The target was a WYL domain-containing protein from Deinococcus wulumuqiensis, modelled with this sequence: MYQQRRNMRSEIIDAIGDKKIITFTYSGKHRKVEPHCLGENASGNIILRGYQIDGGSISREPEGWKLFKVEGISSLEILDADFDVRKDYKRNDSAMSKIISQI

The starting binder was a nanobody, numbered here sequentially rather than by an antibody scheme: QVQLVESGGGSVQPGGSLRLSCVVSGYTVSNYSTGWFRQVPGKGLEWVSGINGYSGSTYYADSVKGRFTISQDNAKNTVYLQMNSLKPEDTAMYYCAADGAGLDSGGLEPYWGKGTQVTVSS

A model of the two together, with the target as the first chain:
């Protein structure tokens, strides 16, 4: 039986498709995020548009939209917790030259 | 390379107004969060205000709510802080800063400007 090797990109794609909350470490802080769009920026970096609902942040925003470089994400976990698409979500994120997966 | 350049500081009497500008290069303000901080000599940094460039949502420290308004001009890649009803306790060096998340910073640290002085005195 061929088993698809899981990696961080594949896990994020799954979470976007299933609308599952994820957690991870980014910039030394644990984050709880509703992943909405994964893509590539003009520099070729893979980036994630997510709504951060909990976790450490250098900014003092209580929660809100963040743009994460996937290269900076570690300790990714997909939670068994669903989320609803945020009403101010904008498809075809202008930060991305290529869309890999989006809600 | 991220650079933030503050301007618009100065001296005003209590009750006066000033508008600070933060001209940004190295990232697009509509994709990230940008904030204003202030520091009185001998004190720690105090967060003042922030804007989420994606959603347009704005946030304020309790000490400035109702008096300060943060905004951004995407065409000029500039963030503003309109400061009204200024009080002597608003006297500080004001810095704009970018949240380092998602930027090519290589680390946790915010990018900072060099600051602009605001002095409120009678």
């Amino acid at each position: 039986m061929y088993q698809q090797r899981r990696n961080m990109r594949s896990e994020i794609i799954d979470a976007i498709g299933d609308k599952k909350i994820i957690t991870f470490t980014y910039s030394g802080k644990h984050r709880k995020v509703e992943p909405h769009c994964l893509g590539e920026n003009a520099s070729g970096n893979i980036i994630l548009r997510g709504y951060q609902i909990d976790g450490g942040s250098i900014s003092r925003e209580p929660e809100g939209w963040k743009l994460f470089k996937v290269e900076g994400i570690s300790s990714l976990e997909i939670l068994d917790a669903d989320f609803d698409v945020r009403k101010d979500y904008k498809r075809n994120d202008s930060a991305m030259s290529k869309i890999i997966s989006q809600i | 390379q991220v650079q933030l350049v503050e301007s618009g500081g100065g001296s005003v009497q209590p009750g006066g107004s000033l508008r600070l500008s933060c001209v940004v290069s190295g990232y697009t303000v509509s994709n990230y969060s940008t904030g204003w901080f202030r520091q009185v000599p001998g004190k720690g940094l105090e967060w003042v205000s922030g804007i989420n460039g994606y959603s347009g949502s704005t946030y304020y420290a309790d000490s400035v709510k109702g008096r300060f308004t943060i905004s951004q001009d995407n065409a000029k890649n500039t963030v503003y802080l309109q400061m009204n009803s200024l009080k002597p306790e608003d006297t500080a060096m004001y810095y704009c800063a970018a949240d380092g998340a998602g930027l090519d910073s290589g680390g946790l640290e915010p990018y900072w400007g060099k600051g602009t002085q605001v002095t409120v005195s009678s």

The site comprised the target's S57–E63 loop, the strand running on from G64 to L67, and nearby residues including Y26, S27, R49 and K90. The nanobody initially met it with all three CDR loops and the framework residue W47. Every structure and outcome below came from computation, not from an assay. Each round made one edit to the baseline, the best design up to that point.

N52W, in CDR2, was expected to weaken binding severely. The asparagine had hydrogen-bonded to the target's E61 and the backbone of its W65; with tryptophan, no reliable complex emerged. The indole was probably too bulky for this polar spot.

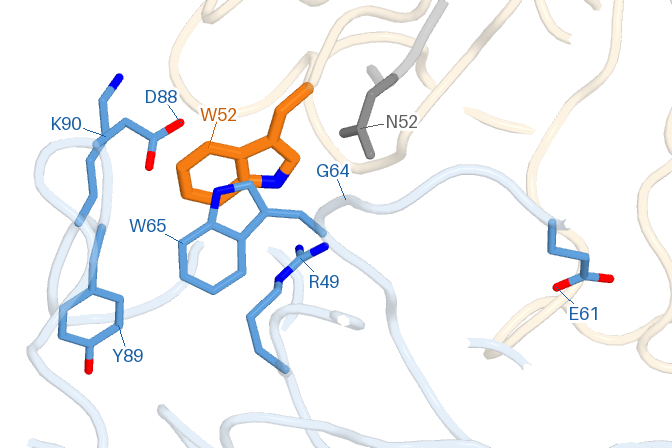
N52W near target E61, G64 and W65, with the old side chain gray, the new one orange and target residues blue. Throughout, dashed lines are the polar contacts of just the one model drawn; the discussion ignores those that don't recur across predictions.

The binder bearing S33Q, in CDR1, was predicted to stick about as well as the baseline. Glutamine kept serine's hydrogen bond to the target's E61 and also reached its K66 and W65 backbone. The pose shifted, however, and the added bonds brought no net benefit.

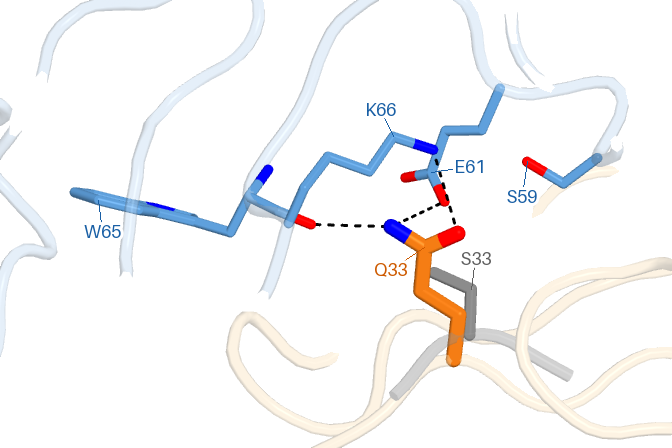
S33Q with target S59, E61, W65 and K66.

Y54A, in CDR2, looked like a major downgrade in silico. The tyrosine had lain against the target's R49, W65 and K90 and formed backbone-mediated hydrogen bonds with K90. Without the ring, the binder could not be placed with confidence, suggesting that this packing anchored it.

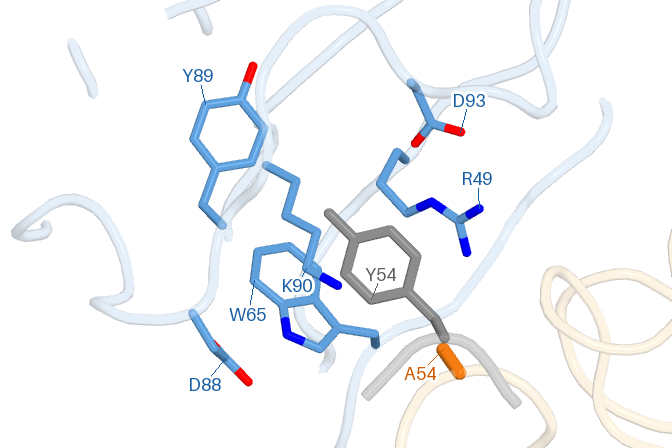
Y54A with target R49, W65 and K90.

The Y54L mutant was predicted to bind far less avidly than the baseline. Leucine, though hydrophobic, also yielded no dependable pose. A branched side chain apparently could not replace a flat ring against the target's tryptophan and long basic side chains.

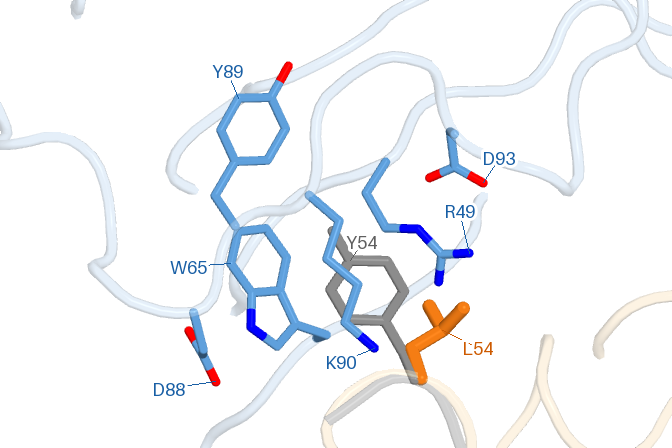
Y54L laid onto the earlier design's pose, with target R49, W65 and K90.

G102S, in CDR3, looked like a wash in the model. Glycine had only grazed the target's Y26 and L67–K69. Serine added a hydrogen bond to the target's L67 backbone, which may have done little more than replace a bond to water.

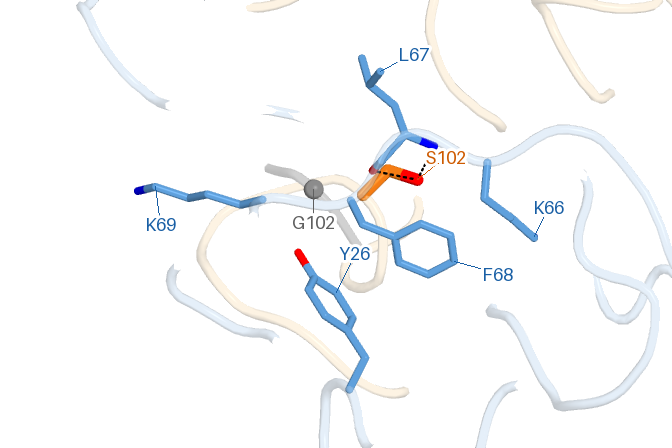
G102S with target Y26, K66, L67, F68 and K69.

N52D was expected to weaken binding. Aspartate lost the hydrogen bonds to the target's E61 and W65, and only brushed the latter. Although shaped like asparagine, it lacks the amide donor and would set a negative charge beside that glutamate.

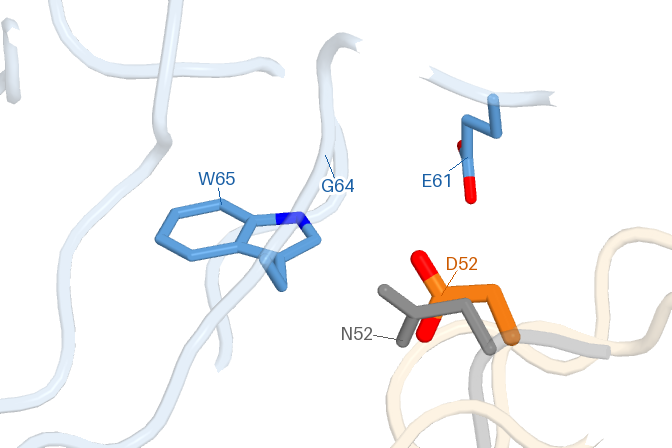
N52D with target E61, G64 and W65.

With S33A, the binder was predicted to hold the target less well than the baseline. Removing the hydroxyl removed the hydrogen bond to the target's E61. New packing of the binder's W47 on the target's S59 evidently did not compensate.

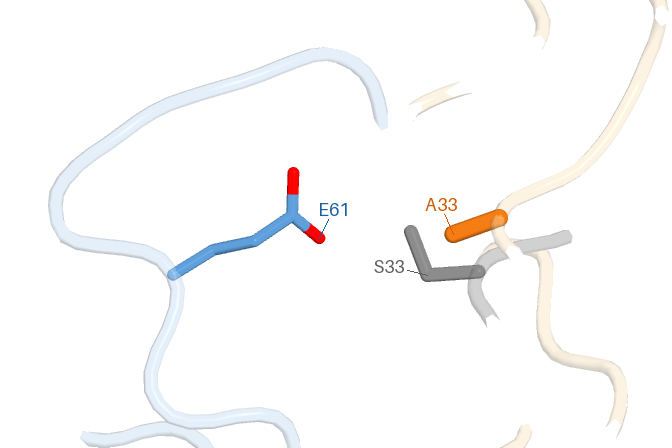
S33A with target E61.

G100I, in CDR3, registered as neither an upgrade nor a downgrade in silico. Glycine had scarcely met the target's I58, and isoleucine found no stable partner. The backbone of the binder's A101 gained a hydrogen bond to the target's Y26, without apparent benefit.

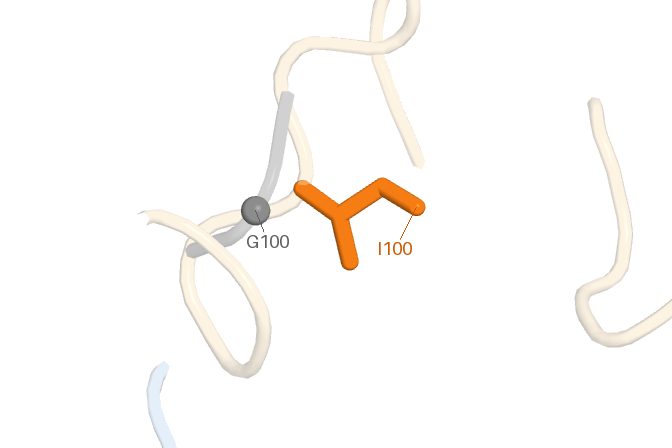
G100I, with no target residue close enough to be drawn.

The S33N mutant was predicted to bind much as the baseline did. Asparagine preserved the hydrogen bond to the target's E61. Since serine, glutamine and asparagine fared alike and alanine fared worse, that bond seemed to matter more than side-chain length.

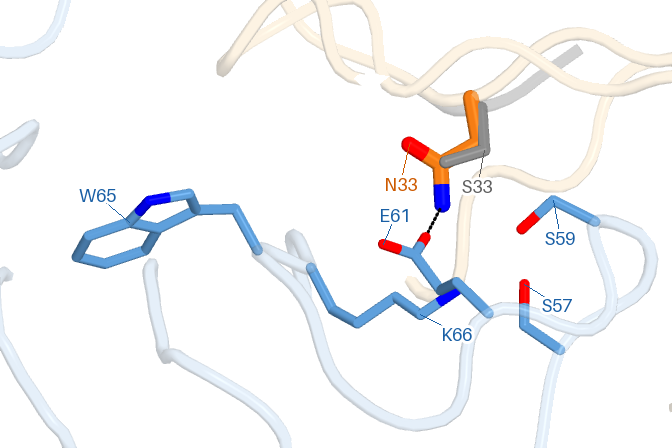
S33N with target S59, E61, W65 and K66.

G102E looked like an improvement in the model. Where glycine had offered almost nothing, glutamate packed on the target's K66, formed a salt bridge with it and hydrogen-bonded to the target's S57. The backbones of the binder's A101 and D104 gained hydrogen bonds to the target's S27, while the binder's N31 traded the target's A95 for L67. Glutamate's reach and charge probably supplied what serine had lacked, and G102E entered the baseline.

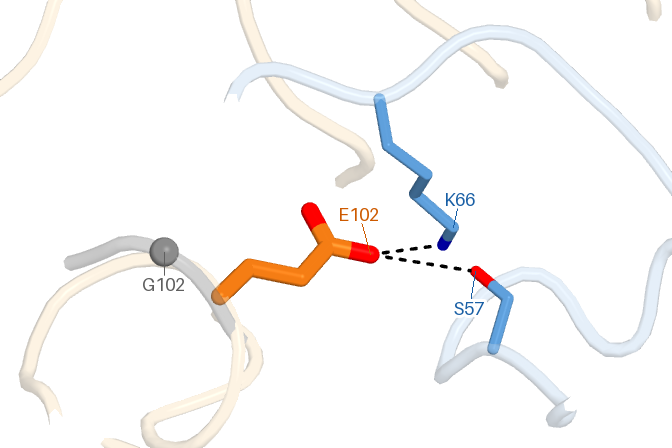
G102E with target S57 and K66, the old binder laid onto the new pose.

A101E, next door in CDR3, was expected to reduce affinity. Glutamate kept the backbone hydrogen bond to the target's S27 and added salt bridges with the target's K29 and R31. These favorable-looking contacts did not explain the loss, and alanine stayed.

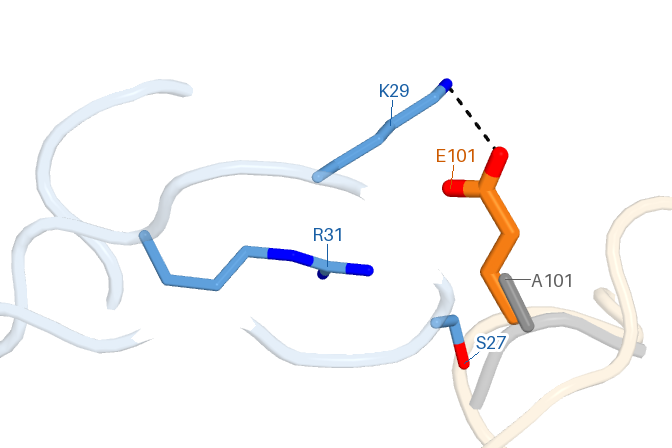
A101E with target S27, K29 and R31.

The binder bearing N52Y was predicted to stick far worse than the baseline. As with tryptophan, asparagine's bonds to the target's E61 and W65 gave way to no credible complex. Even a ring carrying a hydrogen-bond donor seemed too large here.

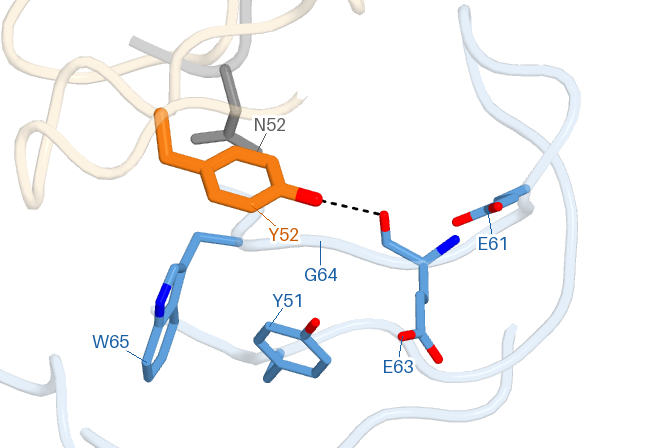
N52Y with target Y51, E61, G64 and W65.

G35M, in CDR1, looked like an upgrade in silico. Glycine had made only glancing contact with the target's I58, whereas methionine packed on both I58 and its neighbor S59. The flexible, nonpolar side chain plausibly filled a gap against this loop, and it joined E102 in the baseline.

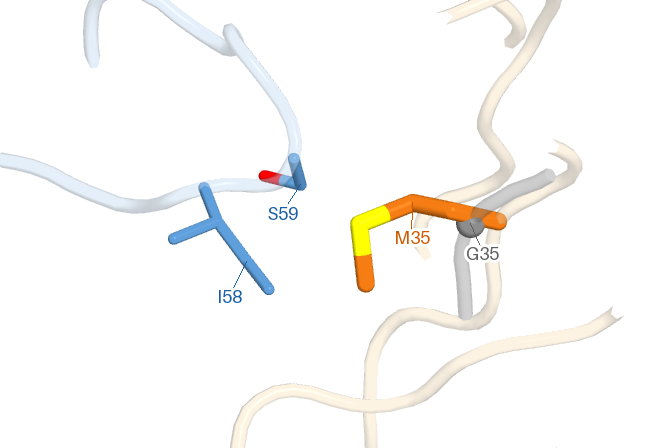
G35M with target I58 and S59.

The Y54G mutant was predicted to bind much less avidly than this baseline. With no side chain to lie against the target's R49, W65 and K90, no trustworthy pose was found. The gains elsewhere had apparently not made the ring dispensable.

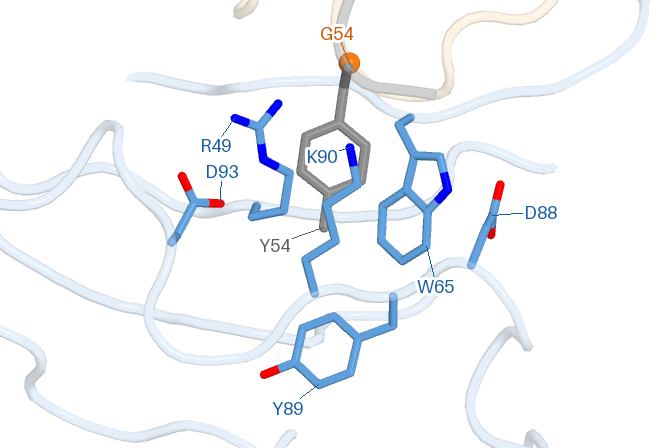
Y54G laid onto the earlier design's pose, with target R49, W65 and K90.

N52V looked like a long step backward in the model. Valine lost asparagine's packing and hydrogen bond with the target's E61, as well as the bond to its W65 backbone. The binder's S33 also lost its bond to the target's E61. Compactness was evidently not enough, and the position seemed to need the amide itself.

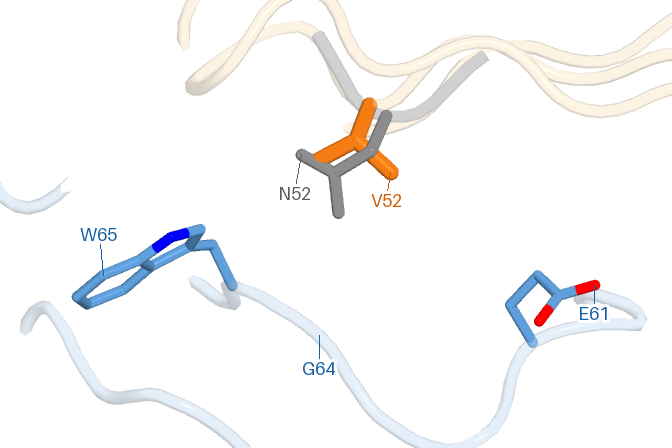
N52V with target E61, G64 and W65.

E102G, which restored the original glycine while keeping M35, was expected to weaken binding sharply. The contacts with the target's K66 and S57 vanished, along with the backbone bonds from the binder's A101 and D104 to the target's S27. The binder's D99 also left the target's I58 and came close to its like-charged E61. This suggested that the glutamate helped position much of CDR3.

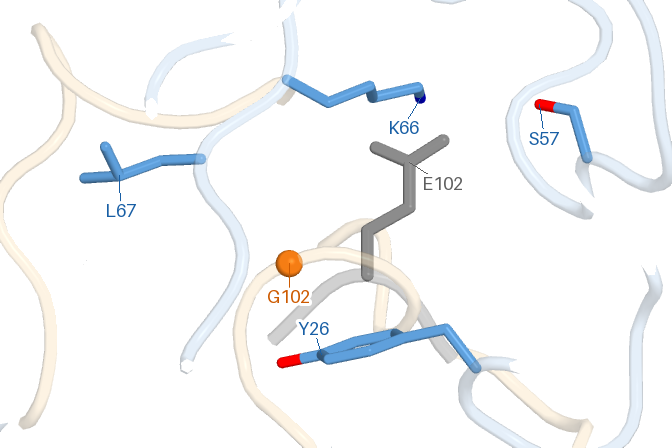
E102G with target Y26, S57, K66 and L67.

With D99Q, in CDR3, the binder was predicted to hold the target far more weakly than the baseline. Glutamine retained aspartate's packing on the target's I58 and added hydrogen bonds to its S57 and S59 backbone, while the binder's N31 left the target's L67 for other contacts. None of this clearly accounted for so large a loss, though aspartate may have helped shape the loop.

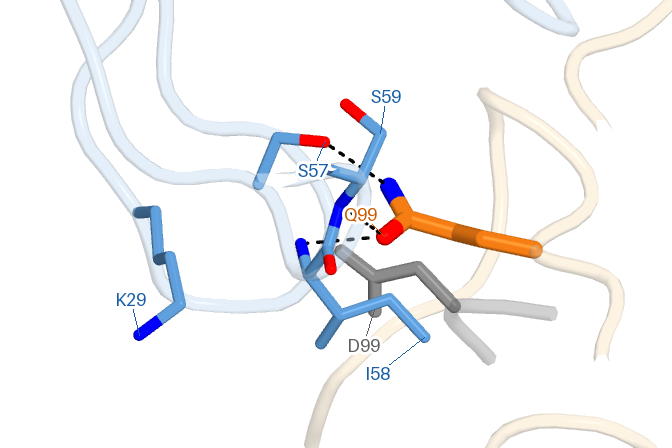
D99Q with target K29, S57, I58 and S59.

The best design overall carried G35M and G102E. It had a confidently modelled interface and was predicted to bind far better than the starting nanobody. Its sequence was: QVQLVESGGGSVQPGGSLRLSCVVSGYTVSNYSTMWFRQVPGKGLEWVSGINGYSGSTYYADSVKGRFTISQDNAKNTVYLQMNSLKPEDTAMYYCAADGAELDSGGLEPYWGKGTQVTVSS

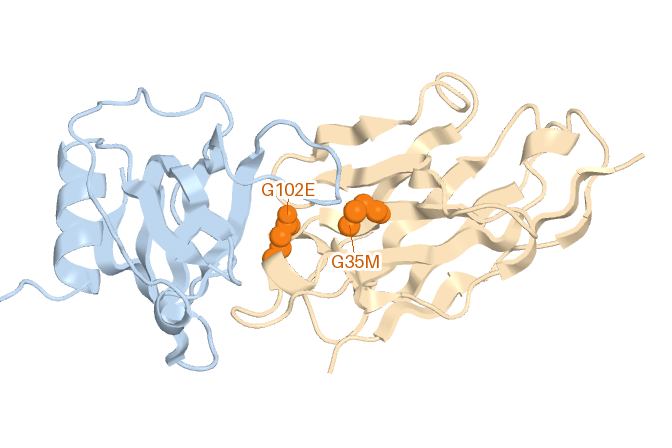
The whole final complex, with the target pale blue, the binder pale orange and the side chains that differ from the start as orange spheres.

For this target, the predictions favored a binder with tyrosine at 54, against the target's R49, W65 and K90, and asparagine at 52, linking the target's E61 and W65 backbone. They also favored a hydrogen-bond donor at binder position 33 for the target's E61, methionine at 35 against the target's I58 and S59, and glutamate at 102 for the target's K66 and S57. Aspartate at 99 and alanine at 101 were best retained, while isoleucine at 100 made little difference.

The predictions argued against aliphatic residues or glycine at 54, against aromatic, acidic or nonpolar replacements at 52, and against losing the donor at 33 or the glutamate at 102. Extra polar contacts were no guarantee of better predicted binding: A101E and D99Q both added them, and both fell behind the baseline.